Interface mutations in a minibinder designed against a DUF1907 protein

The target is a DUF1907 domain-containing protein from Strongyloidea, a group of parasitic nematodes. Its site is a β-sheet face bordered by loops.

Target sequence: MGDLGVSAQPGPGEVVHIKCSQRIGKESFPQCIQESLARHYGQSCVSLAGIFALLRGNASVHIAPDFPDKSFRSREEFDQWLQIFNLSAPLICASVINSYDPGFGLRMHHTHCYSSHNDAGHFNNDITPETVEYEGWFTAAEKIYRID

The binder has 69 residues and meets the site with four strands and an N-terminal helix.

Starting binder sequence: SLKDLAKEADKAGEEGNPSKTVKVGNISLKLYTFKYDDDYYLAIVLTIRDKKTGKVKRKITFFILLLPN

This is the structural model for those sequences.
Amino acid sequence: MGDLGVSAQPGPGEVVHIKCSQRIGKESFPQCIQESLARHYGQSCVSLAGIFALLRGNASVHIAPDFPDKSFRSREEFDQWLQIFNLSAPLICASVINSYDPGFGLRMHHTHCYSSHNDAGHFNNDITPETVEYEGWFTAAEKIYRID
Amino acid sequence: SLKDLAKEADKAGEEGNPSKTVKVGNISLKLYTFKYDDDYYLAIVLTIRDKKTGKVKRKITFFILLLPN
Repeated sequence: MGDLGVSAQPGPGEVVHIKCSQRIGKESFPQCIQESLARHYGQSCVSLAGIFALLRGNASVHIAPDFPDKSFRSREEFDQWLQIFNLSAPLICASVINSYDPGFGLRMHHTHCYSSHNDAGHFNNDITPETVEYEGWFTAAEKIYRID
Repeated sequence: SLKDLAKEADKAGEEGNPSKTVKVGNISLKLYTFKYDDDYYLAIVLTIRDKKTGKVKRKITFFILLLPN
């Protein structure tokens, strides 16, 4: 991927526009943004909220069934509870990304996807690094609101 | 309310606020800013159209409160 917005960090009210193709590393698109944000801000806690599109390629997504009624005792039990899917572009994903957790148990990034048919669950990663294309828009914010 | 926010967003989009549109197949995104109740928001309108008829099948609007300068 090219520049992930580290050199163009958004000020208040600014929108960062990101376009990338071909994933080189193992880290997902939102994870790469999170790591760039973390490198830039250190222990200052900054949040981005935004929308990105998987324009080309395929992605792995998961759905966690509602309300597990027990703690998981192994990774295998957790994996059986999750439902994992392979979805084709286009996917539209809403994402909130944090630079640093000062001990509050923050999720460092959290991404929910929408396909042409339905809500598609949570974004894991693309599975087509050679052909993948992303376009995204992010701004300094802690929340994204949705209305159907 | 969020419904009032969505109505103001639609009004701003029709008034020709500067916007960007990205289309991929039968999905489109339109992005623009607007003002509501003294705050500024980024609106991201996702439209999914029926491939055969071109009619809107689904519309989802996302809003992000823009922090003041």

Structures and outcomes alike are computed predictions, with nothing measured in the laboratory.

In the starting complex, binder strand 4 pairs with the backbone of target Y145 and I147, while the binder's sheet covers target I51, I92, Y114 and W137. Each variant is made from, and compared with, the best design so far, called the template. Residues belong to the binder unless marked as the target's.

Variant 1. With the starting design as the baseline, the combination of L31M, I44Y, K59R and F62M greatly lowers predicted affinity. In the template, L31 rests on target W137, I44 on target I51, and F62 among target I51, A94, Y114, I144 and R146; K59 is peripheral. The variant cannot be placed reliably, so its contacts are unknown. Reshaping several hydrophobic side chains at once may spoil the fit.

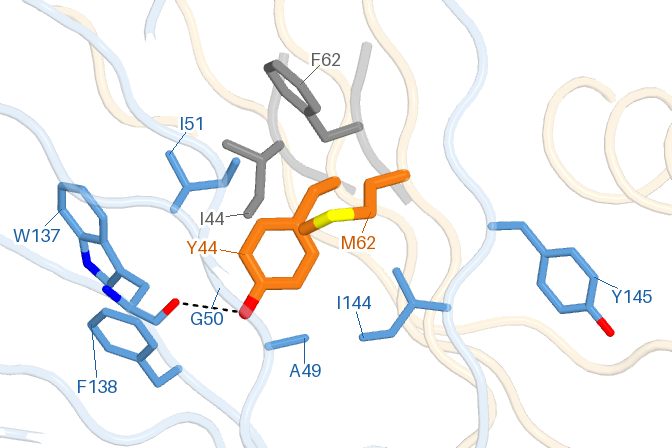
F62M and I44Y near target I51, W137 and I144, with old side chains gray, new ones orange and target residues blue. The close-ups each come from a single predicted structure, whose polar contacts are dashed; the text goes by what most predictions agree on, which may be fewer bonds.

Variant 2. Here G13E sharply lowers predicted binding. Neither glycine nor glutamate at this helix position makes lasting contact with the target, so the contacts do not explain the loss. The binder's own fold may lack room for a side chain here.

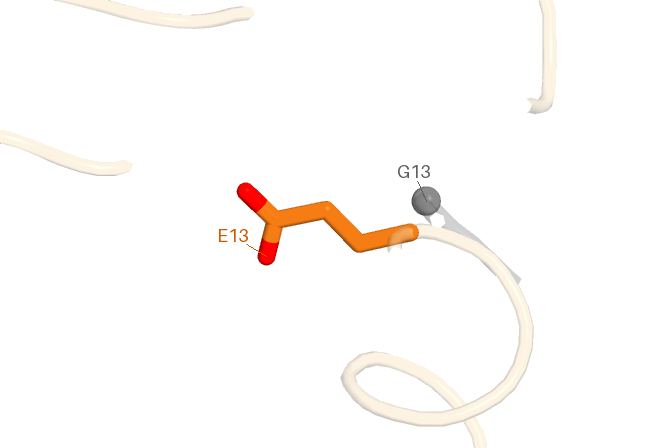
G13E, with no target residue close enough to be drawn.

Variant 3. The computed effect of G25E, I27M and F63I on binding is favorable. E25 gives a binder loop a new contact with target P90. On strand 2, M27 keeps isoleucine's contacts with target P90, I92 and S116 and also reaches target S115. I63 gives up side-chain packing against target Y145 but retains the backbone hydrogen bond, and K20 gains a hydrogen bond to target H17. Longer side chains may cover the target's loops better, though no mutation is tested alone. This variant becomes the template.

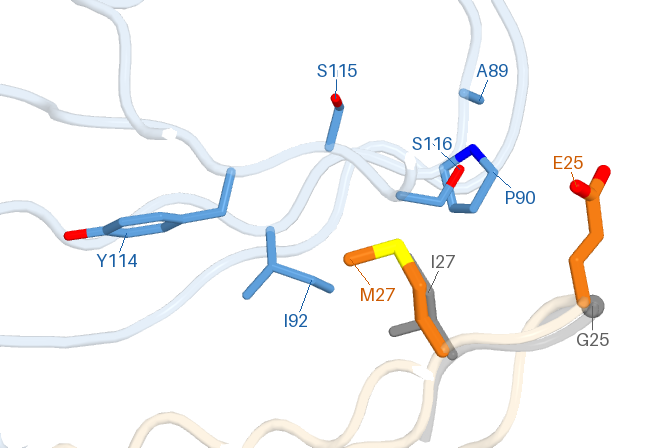
I27M and G25E near target P90, I92, S115 and S116.

Variant 4. Under L2F, N26L, L29K and L66F, modelled affinity goes down steeply. In the template, L2 lies against target Y145 and I147, L29 against target I92 and W137, and L66 against target T139, while N26 only grazes target S116. No dependable complex emerges for the variant. L29K is a plausible cause, since it would bury a charge on a hydrophobic surface.

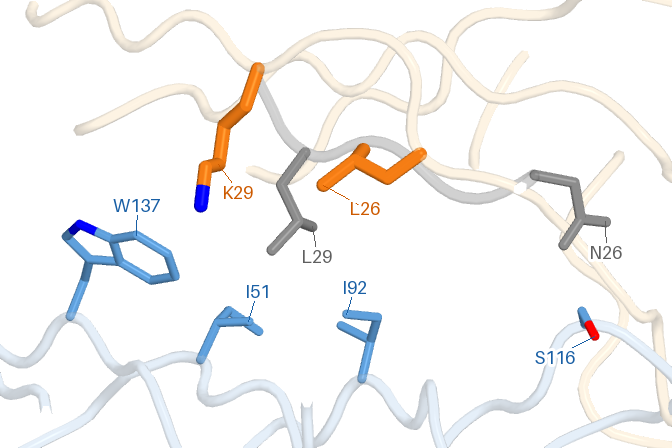
L29K and N26L laid onto the earlier design's pose, near target I51, I92, S116 and W137.

Variant 5. Y40W is expected to weaken binding greatly. Neither ring at this strand 3 position consistently touches the target. Elsewhere, K20 loses its polar links to target H17 and E135, and L29 leaves target W137, although new contacts form with target S116, N118 and Y145. The larger ring may act indirectly, by altering how the sheet sits.

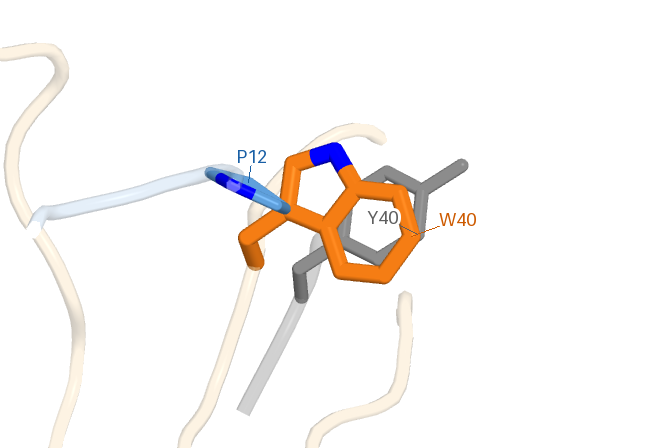
Y40W, shown with target P12.

Variant 6. After A6I, M27E, I48L and R58V, predicted affinity is much lower. The template has A6 against target I147, M27 over target P90 and I92, I48 against target S116, and R58 in salt bridges with target D119 and D148. The variant's placement is uncertain. Valine cannot form those bridges, and glutamate would bring charge to a largely nonpolar patch, so either could contribute.

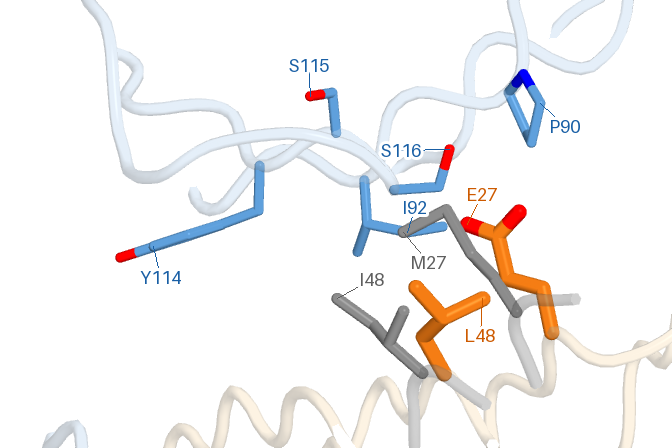
M27E and I48L laid onto the earlier design's pose, near target P90, I92, Y114 and S116.

Variant 7. Relative to the template, L67K raises predicted affinity. Leucine in this C-terminal loop leans on target P12 and A140. Lysine gives up that packing, keeps the backbone hydrogen bond to target G13 and adds a salt bridge with target E142. Pairing with an acid at the rim of the site probably accounts for the gain. L67K is carried forward.

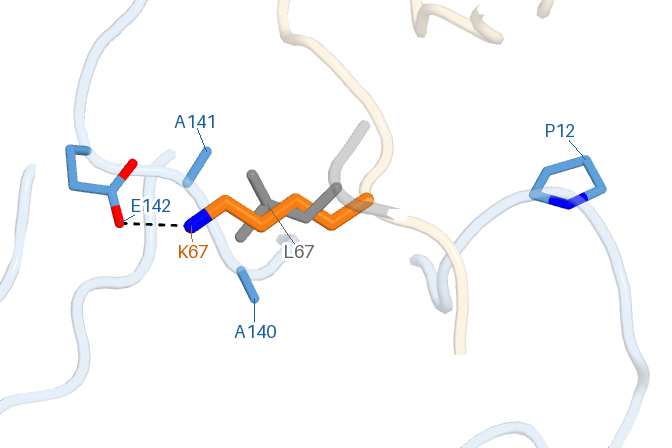
L67K near target P12, A140, A141 and E142.

Variant 8. Here K20D, V22L, K35E and Y36F together raise modelled binding. On strand 1, D20 loses lysine's salt bridge with target E135 but hydrogen-bonds to target W137 as well as target H17. L22 stays on target W137 and extends to target L55. Positions 35 and 36 stay clear of the target. In addition, L29 meets target I51 and K67 meets target P12. A short hydrogen-bond acceptor beside a larger aliphatic residue seems to suit the target's tryptophan, although their contributions are not separated. All four mutations enter the template.

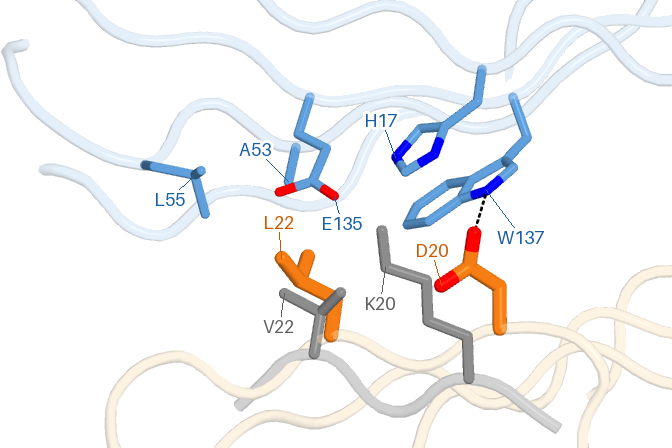
K20D and V22L near target H17, L55, E135 and W137.

Variant 9. For I44L, the predicted effect on binding is unfavorable. Both isomers touch target I51 from strand 3, but the surrounding contacts shift. L29 moves from target I92 to target W137, and I48 and K57 lose their hold on target S116, while N26 and R58 gain hydrogen bonds. Isoleucine's β-branched shape, which suits strands, may position the sheet better.

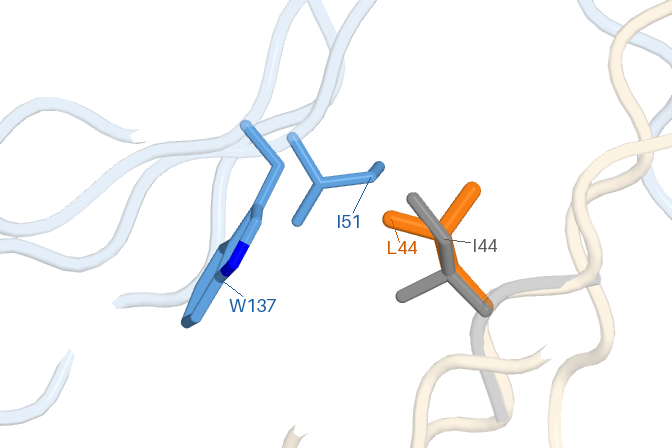
I44L near target I51 and W137.

Variant 10. Under L46F, I48Y and P68Y, computed affinity falls far below the template's. On strand 3, F46 keeps target I92 and adds target Y114, and Y48 reaches beyond target S116 to target H117 and N118. Position 68 remains marginal. However, A6 and L42 separate from target I147 and V15, respectively, and D20 loses its bond to target H17. The aromatic rings may gain local contact at the expense of the wider fit.

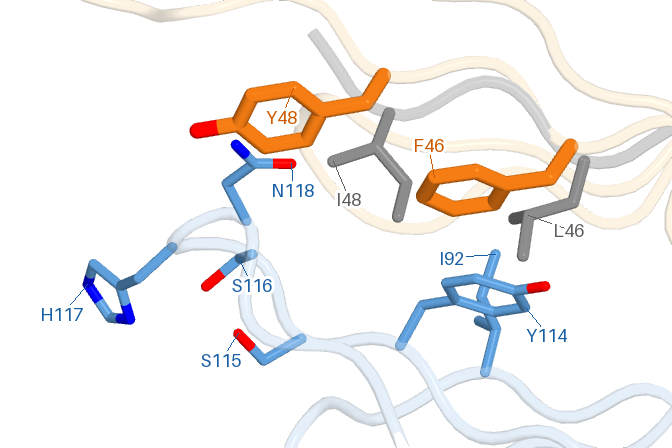
I48Y and L46F near target I92, Y114, S116, H117 and N118, with the old binder laid onto the new pose.

Variant 11. E25M, F62E and L66P are expected to weaken binding substantially. M25 touches target P90 as glutamate does. E62 forms a salt bridge with target R146 and still meets target I144, but loses the ring's contacts with target I51, A94 and Y114. P66 gives up leucine's packing on target T139. The salt bridge probably cannot repay the cost of placing a charge in a hydrophobic pocket, and proline may add to the loss.

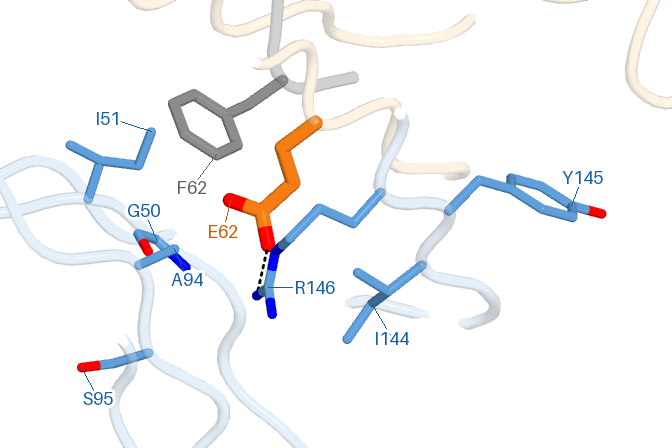
F62E near target I51, A94, I144 and R146.

Variant 12. After K67R, modelled affinity is lower. Arginine retains the salt bridge with target E142 and the contacts that lysine now makes with target P12 and A140. The backbone hydrogen bond to target G13 disappears, however, and F62 loses contact with target I144. Positive charge alone appears insufficient: the bulkier guanidinium group may pull the loop's backbone out of position.

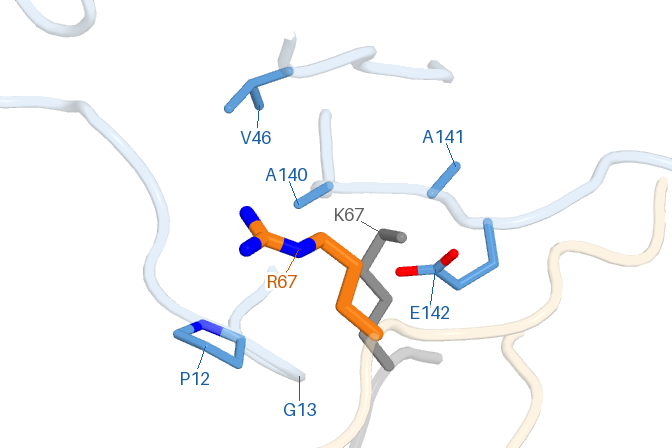
K67R near target P12, G13, A140 and E142.

Variant 13. Against the template, L2S, E25K and L46N lower predicted affinity. S2 loses leucine's contacts with target Y145 and I147, and K25 only skims target A89 and P90. N46 still meets target I92, but sets a polar amide against a hydrocarbon side chain. M27 also withdraws from target S115 and S116. Poorer nonpolar packing at several places is a likely explanation.

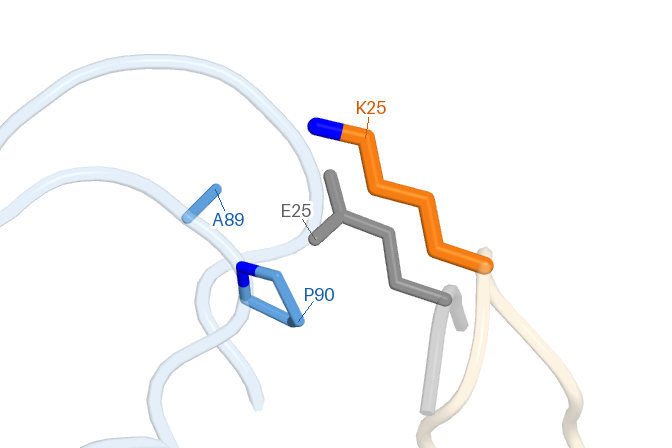
E25K near target A89 and P90.

Variant 14. Here L22A, K57Y and L66F strongly reduce computed binding. A22 loses leucine's packing on target L55 and W137, and Y57 lacks lysine's hydrogen bond to the backbone of target S116. F66 spreads from target T139 onto target G13 and V15, while I64 leaves target T139 and R58 loses its bridge to target D119. These losses apparently outweigh whatever the larger ring offers.

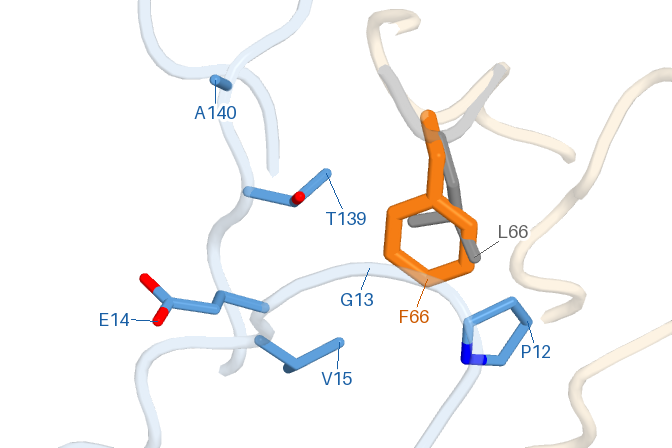
L66F near target G13, V15 and T139.

Variant 15. The modelled effect of D20S, K57P, L66F and K67E is highly unfavorable. S20 keeps the hydrogen bond to target W137 but not that to target H17. P57 loses the bond to target S116, and proline generally fits strands poorly. F66 again reaches target G13 and V15. E67 loses the backbone bond to target G13 and faces target E142 with a like charge, so repulsion probably compounds the loss of hydrogen bonds.

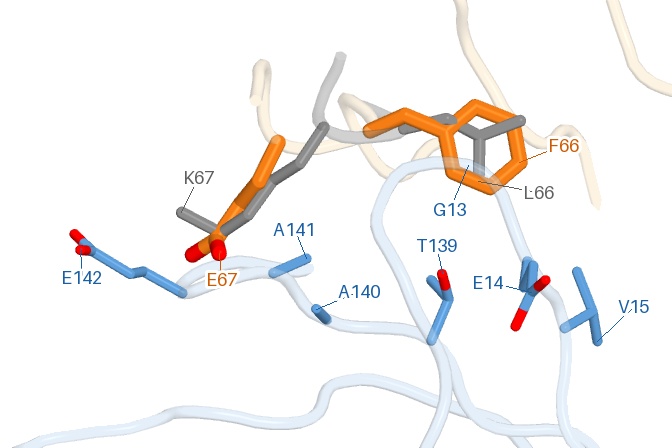
K67E and L66F near target G13, V15, T139 and E142.

Variant 16. Under D20S, K57L, F62W and P68S, predicted affinity drops sharply. This time S20 bonds to neither target H17 nor target W137. L57 trades the hydrogen bond to target S116 for contact with target N118, and S68 loses a marginal contact with target P12. W62 occupies phenylalanine's pocket but misses target I144, and R58 parts from target D119. Both the lost polar links and the altered pocket fit may contribute.

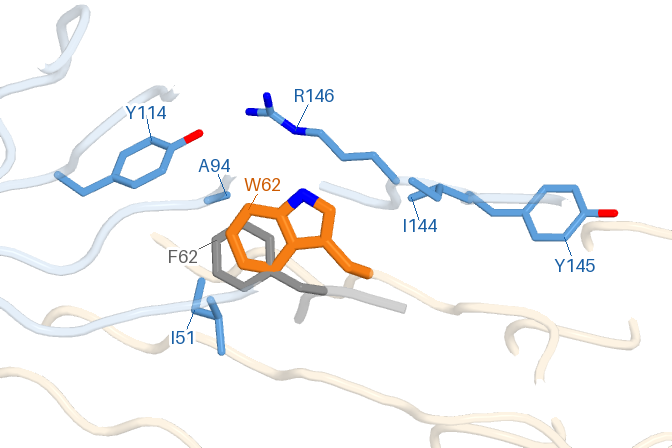
F62W near target I51, A94, Y114, I144 and R146.

Variant 17. N26G, R58H and F62W are expected to weaken binding. Position 26 only brushes target S116 before and after. H58 loses the salt bridges with target D119 and D148, though it also removes a like charge near target R146. W62 again misses target I144, and I48 leaves target S116. The loss is smaller than in variant 16, suggesting that tryptophan alone does not explain that larger drop.

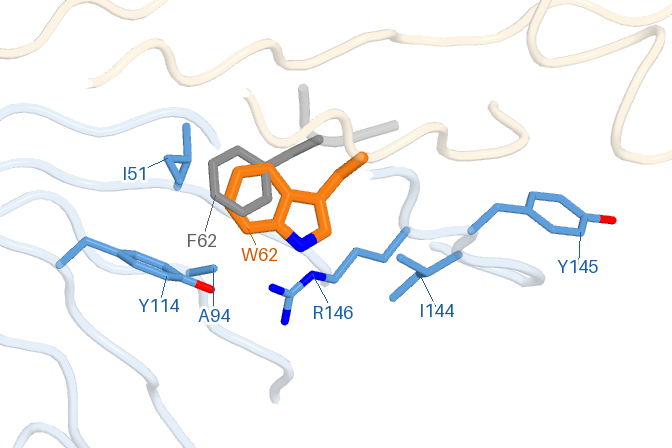
F62W, shown with target I51, A94, Y114, I144, Y145 and R146.

Variant 18. After V24I, I48G, K59I and F62Y, computed affinity is far lower. I24 keeps valine's contacts with target L55 and P90, and position 59 stays peripheral. G48 loses contact with target S116, and Y62 with target Y114 and I144. The hydrogen bonds from D20 to target H17 and from K57 to target S116 also disappear. Glycine may loosen strand 3, and the pocket may accommodate a hydroxyl poorly.

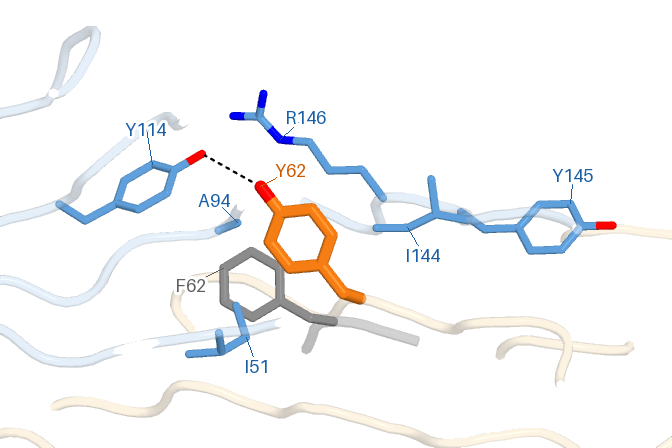
F62Y near target I51, A94, Y114, I144 and R146.

The best design is variant 8, which carries K20D, V22L, G25E, I27M, K35E, Y36F, F63I and L67K. Its interface is modelled with confidence, and it is predicted to bind far better than the starting design.

Final binder sequence: SLKDLAKEADKAGEEGNPSDTLKVENMSLKLYTFEFDDDYYLAIVLTIRDKKTGKVKRKITFIILLKPN

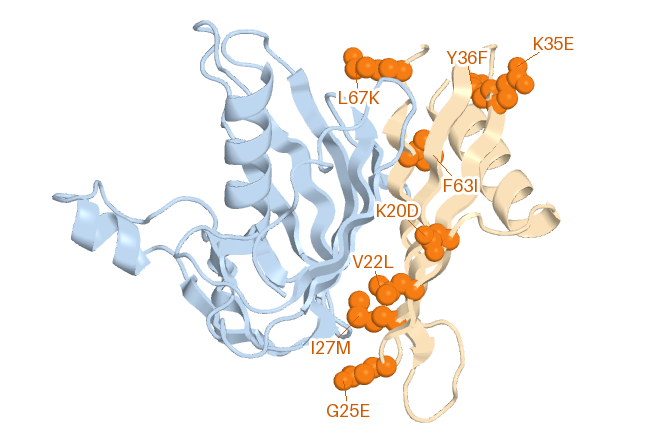
The final complex, with the target pale blue, the binder pale orange and side chains that differ from the start as orange spheres.

For this target, the predictions favor a closely fitted hydrophobic sheet with specific polar partners around its rim. Binder T61 and I63 pair with the backbone of target I147 and Y145, while F62 fills the pocket formed by target I51, A94, Y114, I144 and R146. Every variant replacing that phenylalanine fares worse, although each carries other mutations too. Aliphatic side chains supply most of the remaining packing: L22, V24, M27, L29, L31, I44, L46, I48, I60 and I64 on the sheet, L2 and A6 on the helix, and L66 in the tail. At position 44, isoleucine is preferred to leucine.

At the rim, the clearest preference is for lysine at position 67, which pairs with target E142 while preserving the backbone bond to target G13. Evidence from combined mutations also supports a short acceptor at position 20 for target H17 and W137, glutamate at 25 beside target P90, lysine at 57 for the backbone of target S116, and arginine at 58 for target D119 and D148.

The predictions disfavor variants that put charged or polar residues on the hydrophobic face, or aromatic rings in place of its aliphatic side chains. They also disfavor G13E and Y40W, so a position without target contacts is not necessarily free to change.